Reading a nanobody interface with quinol monooxygenase

The target is quinol monooxygenase, with the sequence: MSDSVVAVVTFRPLPGRGPEVVELLAPIIAGVHEEPGCLLYALNEASDGSFWFVEKWATAADAERHSRSSPALPVLAERLSPLLEGVPVIVQGVAHPLGDPVKGAL

The starting binder is a nanobody of 118 residues: QVQLVEYGGGSVQAGGYLRLSCVASGSTSSIRYMGWYRQAPGKERELVASINGDGITNYADSVKGRFTISRDNAKNTVYLQMNSLKPEDTAVYYCAALTRQNPLILYWGQGTQVTVSS

Modelled complex:
Amino acid sequence: MSDSVVAVVTFRPLPGRGPEVVELLAPIIAGVHEEPGCLLYALNEASDGSFWFVEKWATAADAERHSRSSPALPVLAERLSPLLEGVPVIVQGVAHPLGDPVKGAL
Amino acid sequence: QVQLVEYGGGSVQAGGYLRLSCVASGSTSSIRYMGWYRQAPGKERELVASINGDGITNYADSVKGRFTISRDNAKNTVYLQMNSLKPEDTAVYYCAALTRQNPLILYWGQGTQVTVSS
Repeated sequence: MSDSVVAVVTFRPLPGRGPEVVELLAPIIAGVHEEPGCLLYALNEASDGSFWFVEKWATAADAERHSRSSPALPVLAERLSPLLEGVPVIVQGVAHPLGDPVKGAL
Repeated sequence: QVQLVEYGGGSVQAGGYLRLSCVASGSTSSIRYMGWYRQAPGKERELVASINGDGITNYADSVKGRFTISRDNAKNTVYLQMNSLKPEDTAVYYCAALTRQNPLILYWGQGTQVTVSS
């Protein structure tokens, strides 16, 4: 059984540009949800104005295909990056599903 | 960590052709996407043609059928063959790339001028 891939991508909009970021991302996120193996691709906003995606891909091959060929990535790089302070931070990790099998698993 | 240099720009009459090339150096094995963009005076930069890590190409409607993007991985080079050029194609053409390490940052070349006179 292939291991799923979980990632978190964190970024911060320029002051006042948060709503514009949300509007830009809506159709892009919908497109990513159609990509093979996309199990989760969800945008979140922190109280300090930063954003993060939580991503889950069914296999490492699916995550690699997304990285290699997704049409969303060049669009994000072209259109999202000018709205951000700095560069996004990406963290991938190993899941430790503990406790309740529904509540402790992504 | 990737550097891009464009070649092949110049002046040509309408109906003519040009071939642009973009040579990548540095961490080229990490490149997942290369594209050609253009910016005409007073207009926003726009995608012209792109090729992704699987070799799938995409074209702006305004150039479809006239322009062809291709890639030579051995030379770390992407090409834009531009046929049936029109004055509307006059712009600075930029090469851009995405890498695996930072897939939300485009690396840009310095651009090459293409001028099409009627």

Every structure and binding outcome here comes from computation rather than experiment. Residues are numbered sequentially along each chain, not by an antibody scheme.

The starting design sits against a largely helical surface. In CDR1, Arg32 forms a salt bridge with target Glu64 and lies against target Ser67 and Arg68, while Tyr33 rests on target Pro74. In CDR2, Asn52, Gly53 and Asp54 make polar contacts with target Arg68 and Ser69. In CDR3, Leu98 and residues 103 to 106 cover a mostly nonpolar patch that includes target Leu73, Leu76, Ala77, Val87, Pro88 and Ile90. Framework Tyr37 touches target Glu78.

Each round introduces mutations into the best design so far, called the template. All mutations are in the binder.

Round 1. Predicted binding by the N52D+D54T+P103L variant trails far behind that of the template. In the template, Asn52 hydrogen-bonds to the backbone of target Ser69, Asp54 pairs with target Arg68, and Pro103 touches target Ile90. The variant has no reliable pose. Moving the negative charge from 54 to 52 may disrupt the polar contacts, but the three effects cannot be separated.

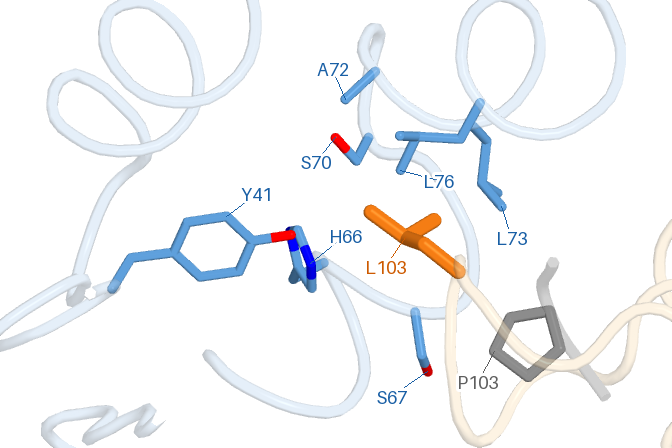
P103L near target His66, Ser67, Leu73 and Leu76, with the old side chain gray, the new one orange and target residues blue. Throughout, dashed lines are the polar contacts of just the one model drawn; some don't hold up in repeat predictions, and the text doesn't count them.

Round 2. If R32Y+Y33F is introduced, the predicted verdict for binding is severe impairment. Tyrosine cannot reproduce the salt bridge from Arg32 to target Glu64, and phenylalanine removes the hydroxyl from the ring that rests on target Pro74. No convincing complex emerges to show which matters more.

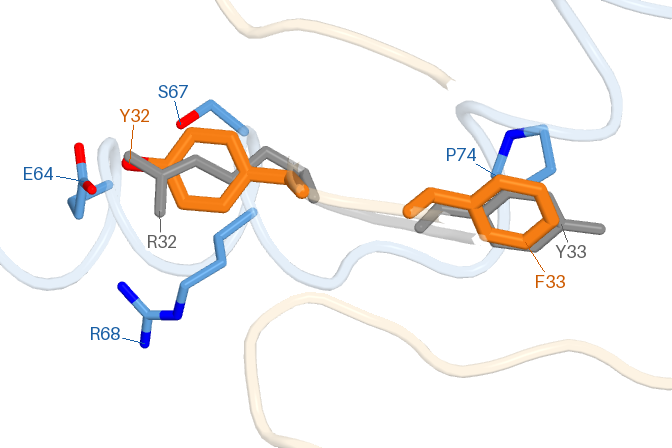
R32Y+Y33F beside target Glu64, Ser67, Arg68 and Pro74.

Round 3. Next is Y33M+D54Q, and modelled affinity worsens sharply. Methionine offers target Pro74 a flexible chain in place of a flat ring, and neutral glutamine cannot form a salt bridge with target Arg68. Either loss could explain why the binder finds no settled position.

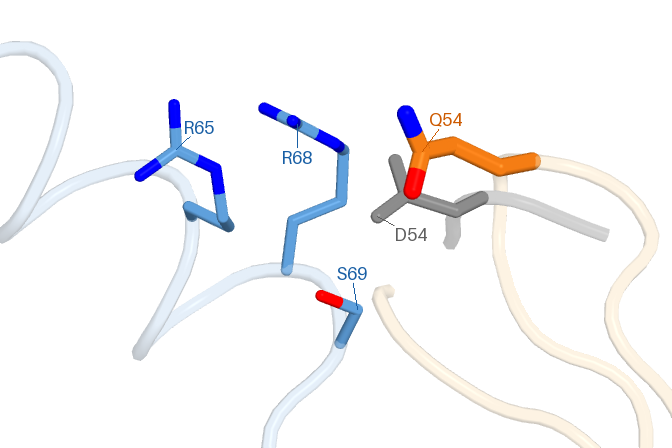
D54Q, overlaid on the template's pose, near target Arg65, Arg68 and Ser69.

Round 4. If you make G53Q+N102W, expected binding goes down steeply, and the pose becomes uncertain. The backbone of Gly53 hydrogen-bonds to that of target Arg68, a close approach that any side chain might disturb. Asn102 has no steady contact to lose, although tryptophan adds considerable bulk.

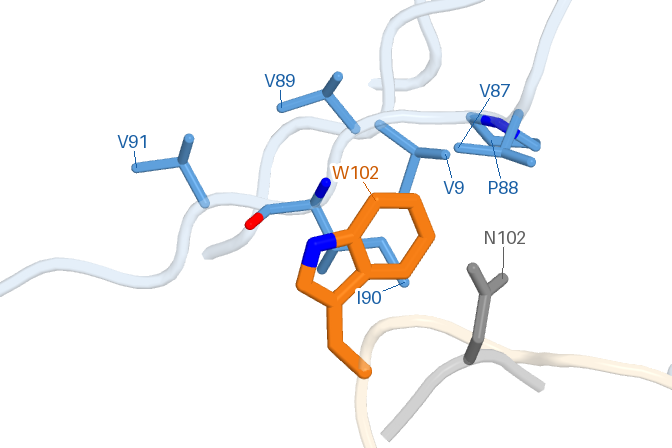
N102W, overlaid on the template's pose, near target Val87, Pro88 and Ile90.

Round 5. Prediction places R32L+M34N above the template for binding. Leu32 gives up the salt bridge to target Glu64 but still lies against target Ser67 and Arg68, so that bridge is dispensable at this position. Residue 34 makes no steady contact before or after.

Elsewhere, Gly53 gains a backbone hydrogen bond to target Arg68, Arg100 comes near that same positive residue, and Ile105 leaves target Val87. The added bond may help, but neither mutation can be credited alone. This variant becomes the template.

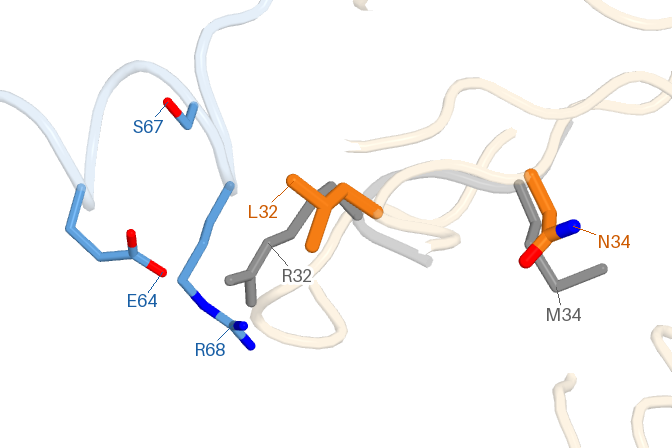
R32L+M34N with target Glu64, Ser67 and Arg68.

Round 6. Of the template and the Y33I+G53E+N102L variant, the better predicted binder is the template, by a wide margin. The variant cannot be placed with confidence. Asn102 only grazes target Val87, so the likelier causes are losing the ring on target Pro74 or adding a side chain where Gly53 meets target Arg68.

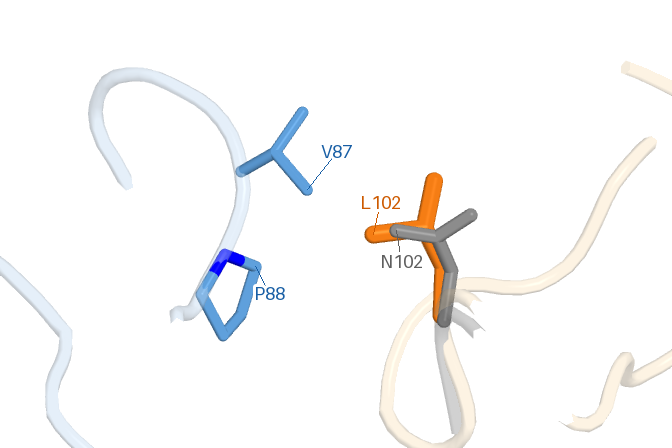
N102L, overlaid on the template's pose, beside target Val87 and Pro88.

Round 7. Computed binding by R100T+L104I falls well short of the template's, with no dependable pose. Arg100 now supplies a salt bridge to target Glu64, which threonine cannot do. Leu104 nestles against target Leu76, Leu80 and Pro88. Isoleucine is equally nonpolar but branches closer to the backbone, so it may fit this spot poorly.

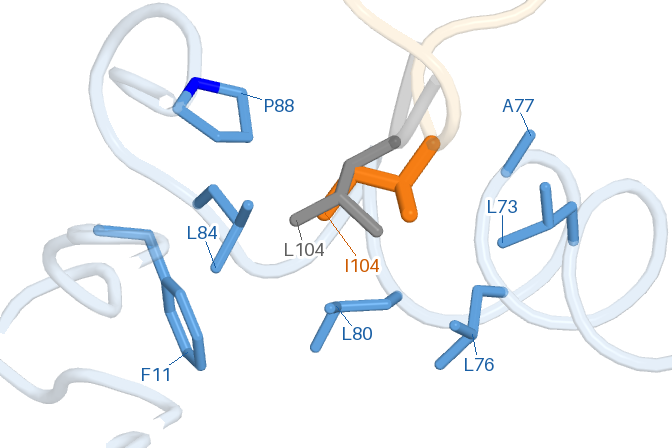
L104I among target Phe11, Leu76, Leu80 and Pro88.

Round 8. With L98I+P103I, the computed verdict for binding is improvement. Ile98 keeps target Pro74 and Ala77 but releases target Leu73. Residue 103 leaves target Ile90 and takes up Leu73, along with target Ser67. Ile105 also regains target Val87, while Leu32 loses target Arg68.

The two isoleucines plausibly share out the nonpolar surface better, and replacing proline may let the loop adjust. Both are carried forward in the new template.

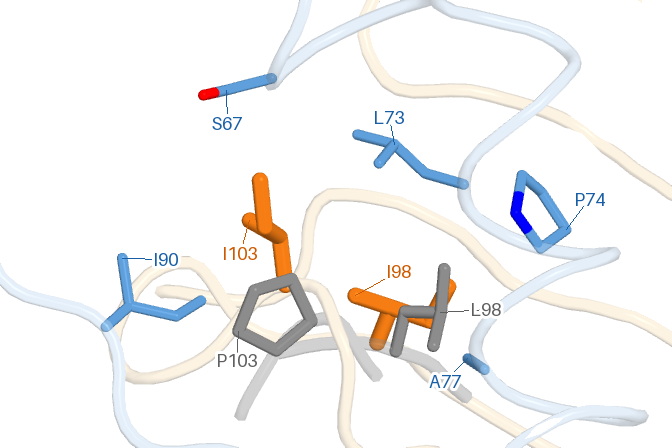
L98I+P103I with target Ser67, Leu73, Pro74, Ala77 and Ile90.

Round 9. Now take T57L+I98N: predicted affinity improves. Asn98 loses the contacts with target Pro74 and Ala77, and residue 57 has no steady contact in either form. The gains lie elsewhere: framework Arg45 forms a salt bridge with target Glu78, Leu32 returns to target Arg68, and Asp54 settles against target Ser69.

A small shift in seating may be responsible, since the mutated residues' own contacts do not explain the result. This variant becomes the template.

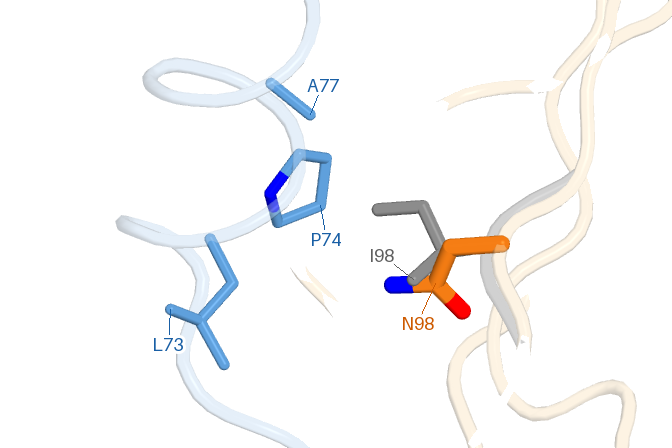
I98N near target Leu73, Pro74 and Ala77.

Round 10. If you make N98I+R100A, predicted binding stays about where it was. Ile98 recovers target Pro74 and Ala77. Ala100 loses the salt bridge to target Glu64 but also removes a positive charge from beside target Arg68. Leu32 slips off target Arg68, and Trp108 off target Glu78.

Gains and losses may cancel, and the template is kept. That Arg100 can go here casts more suspicion on L104I in round 7.

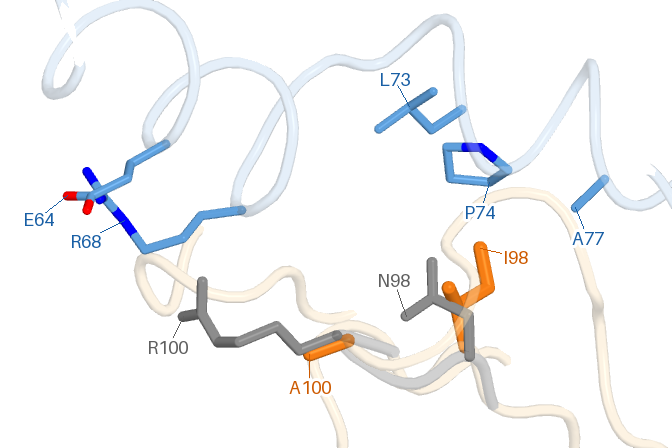
N98I+R100A with target Glu64, Arg68, Pro74 and Ala77.

Round 11. The calculation puts binding by N98I+Q101E roughly level with the template, which stays. Ile98 again reaches target Pro74 and Ala77, while neither Gln101 nor Glu101 has a steady partner. Restoring the contacts at 98 has twice brought no net gain, which suggests that they count for little.

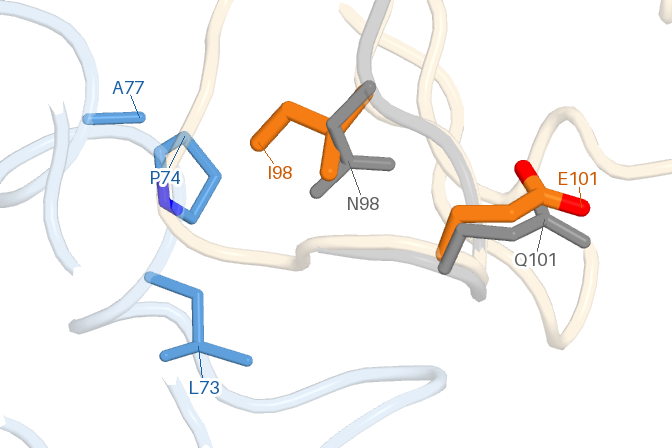
N98I+Q101E near target Leu73, Pro74 and Ala77.

Round 12. Between the template and Y33V+D54E, the template is expected to bind far better. The variant has no well-defined pose. Glutamate keeps the charge of Asp54, but its extra carbon may spoil the simultaneous fit to target Arg68 and Ser69. Valine also offers target Pro74 much less surface than Tyr33, so length at 54 is only one possible cause.

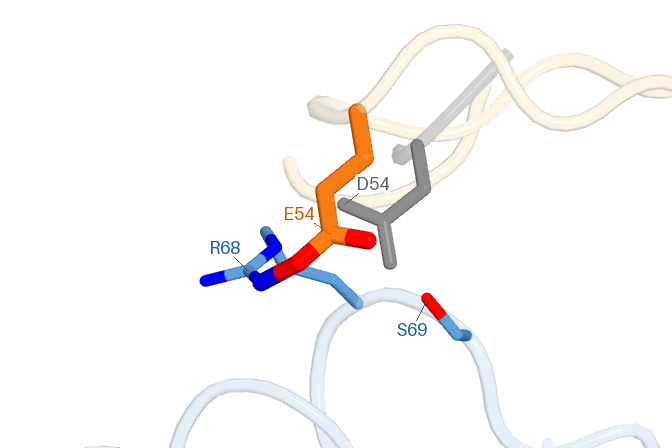
D54E beside target Arg68 and Ser69.

Round 13. Modelled binding by I105F+L106Y lags far behind the template's. Ile105 normally meets target Val87, and Leu106 lies across target Ala77 and Glu78. Two aromatic rings may be too bulky for these places, though without a trustworthy pose the crowding is only an inference.

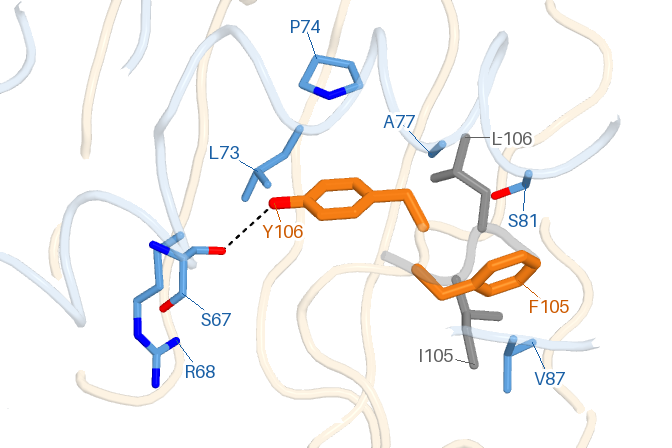
I105F+L106Y near target Pro74, Ala77, Ser81 and Val87.

Round 14. Introduce D54L+N102R, and the expected verdict for binding is heavy impairment, with the complex unresolved. Leucine can make neither the salt bridge to target Arg68 nor the hydrogen bond to target Ser69. In this template, Asn102 hydrogen-bonds to the backbone of target Pro88 and touches target Ile90, a short-range fit that a long, charged arginine may not reproduce.

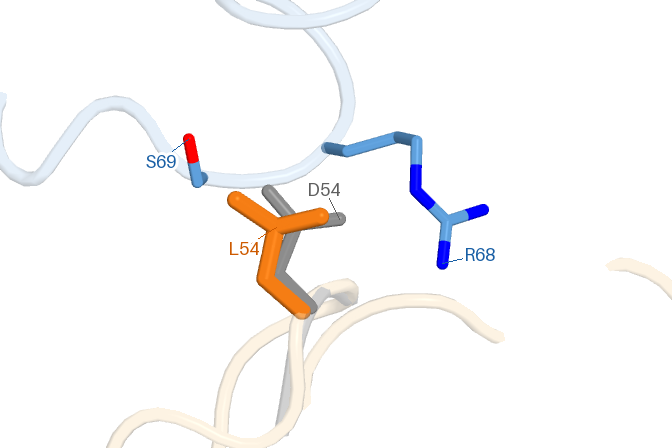
D54L, overlaid on the template's pose, beside target Arg68 and Ser69.

Round 15. The next pair is R100K+L106S, and computed affinity worsens greatly. The binder adopts a different pose. Residue 100 trades its salt bridge with target Glu64 for a glancing touch on target Ala77. Residue 106 leaves target Ala77 and Glu78, and as serine it meets target Val87 and hydrogen-bonds to the backbone of target Pro88.

Since alanine is tolerated at 100, losing the nonpolar bulk of Leu106 is the likelier cause. A new hydrogen bond says little when the whole binder has moved.

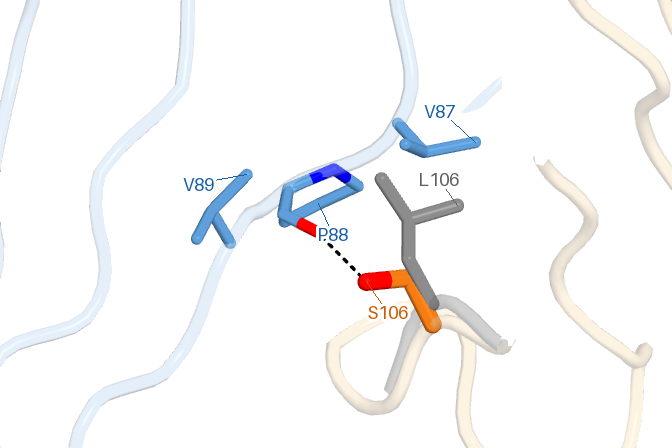
L106S, with the template overlaid on the variant's pose, near target Val87, Pro88 and Val89.

Round 16. If you make G53R+R100D, modelled binding drops a long way. Arg53 presses against target Arg68, bringing like charges together, and the backbone hydrogen bonds of Gly53 disappear. Asn52 and Asp54 both stop resting on target Ser69. Asp100 has no steady contact and cannot pair with the similarly charged target Glu64.

Repulsion may contribute, but neutral and acidic replacements at 53 also appear in much poorer variants. The common thread may simply be the presence of a side chain.

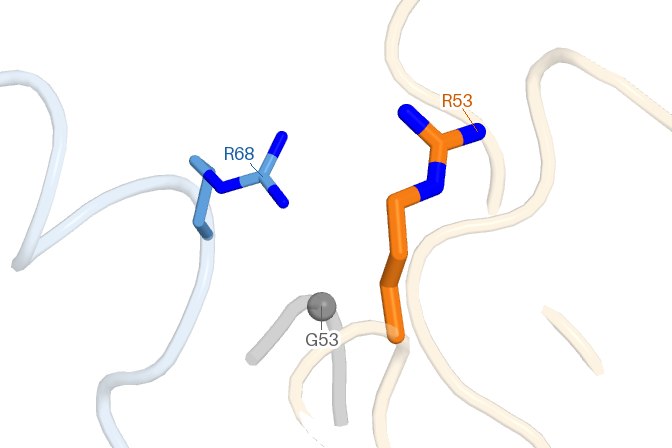
G53R next to target Arg68.

Round 17. Prediction ranks binding by D54V+L106E far below the template's and yields no clear pose. Valine removes the polar links from Asp54 to target Arg68 and Ser69. Glutamate would put a negative charge where Leu106 touches target Ala77 and the acidic Glu78. Both are plausible mismatches.

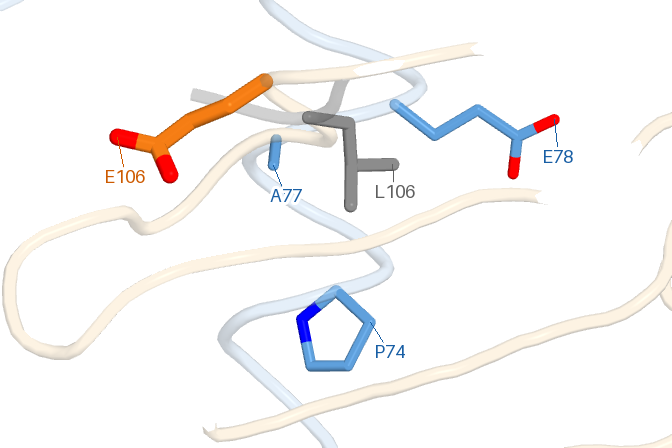
L106E, overlaid on the template's pose, near target Pro74, Ala77 and Glu78.

Round 18. Of the template and Y33S+L104Y, the stronger computed binder is the template, by far. Serine removes the ring from target Pro74, while tyrosine brings a larger, partly polar group to the spot where Leu104 meets target Leu76, Pro88 and Ile90. With no stable placement, either could be responsible.

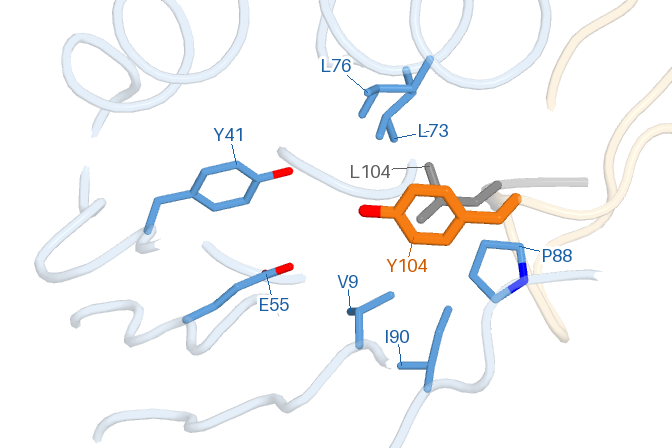
L104Y among target Val9, Tyr41, Leu76, Pro88 and Ile90.

Round 19. Predicted binding by S29F+N98I+R100A surpasses that of the template. Ile98 touches target Pro74, Ala100 gives up the salt bridge to target Glu64, and Asp54 now also lies against target Arg68. As in round 10, Leu32 loses target Arg68 and Trp108 loses target Glu78.

Round 10 tests the other two mutations on the same template without benefit, so the gain points to S29F. Yet residue 29 has no steady target contact in either form, and any effect on the shape of CDR1 is conjecture. All three mutations are kept.

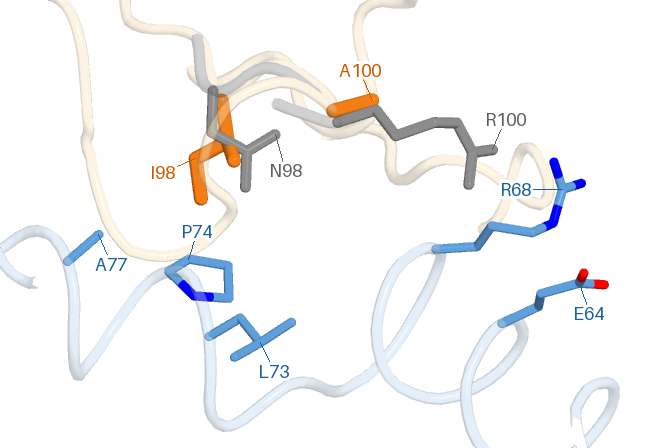
N98I+R100A with target Glu64, Arg68, Leu73 and Pro74.

The round 19 variant is the best design overall. It carries S29F+R32L+M34N+T57L+L98I+R100A+P103I, has a confidently modelled interface, and is predicted to bind far better than the start. Its sequence is: QVQLVEYGGGSVQAGGYLRLSCVASGSTFSILYNGWYRQAPGKERELVASINGDGILNYADSVKGRFTISRDNAKNTVYLQMNSLKPEDTAVYYCAAITAQNILILYWGQGTQVTVSS

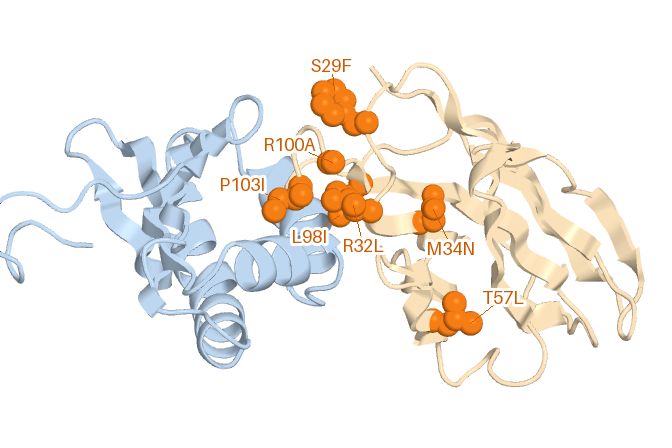
The final complex, with the target pale blue, the binder pale orange and side chains that differ from the start as orange spheres.

The predictions favor a compact polar anchor in CDR2. Gly53 bonds to the backbone of target Arg68, Asp54 engages target Arg68 and Ser69, and Asn52 rests on target Ser69. Beside them, they favor Tyr33 on target Pro74. Every variant that replaces residue 33, 53 or 54 is predicted to bind much worse, although each carries other mutations too.

In CDR3 they favor medium-sized aliphatic side chains: Ile103 on target Ser67 and Leu73, Leu104 on target Leu76, Pro88 and Ile90, Ile105 on target Val87, and Leu106 on target Ala77 and Glu78. Asn102 adds a hydrogen bond to the backbone of target Pro88, and framework Arg45 pairs with target Glu78. Position 98 accepts isoleucine or asparagine, and leucine at 32 and alanine at 100 do without a salt bridge to target Glu64. Phe29 appears to help indirectly.

The changes to avoid, on these predictions, are a side chain at 53, loss of the aspartate at 54 or the tyrosine at 33, bulky residues at 102, aromatic rings at 104 to 106, and small polar or acidic residues at 106.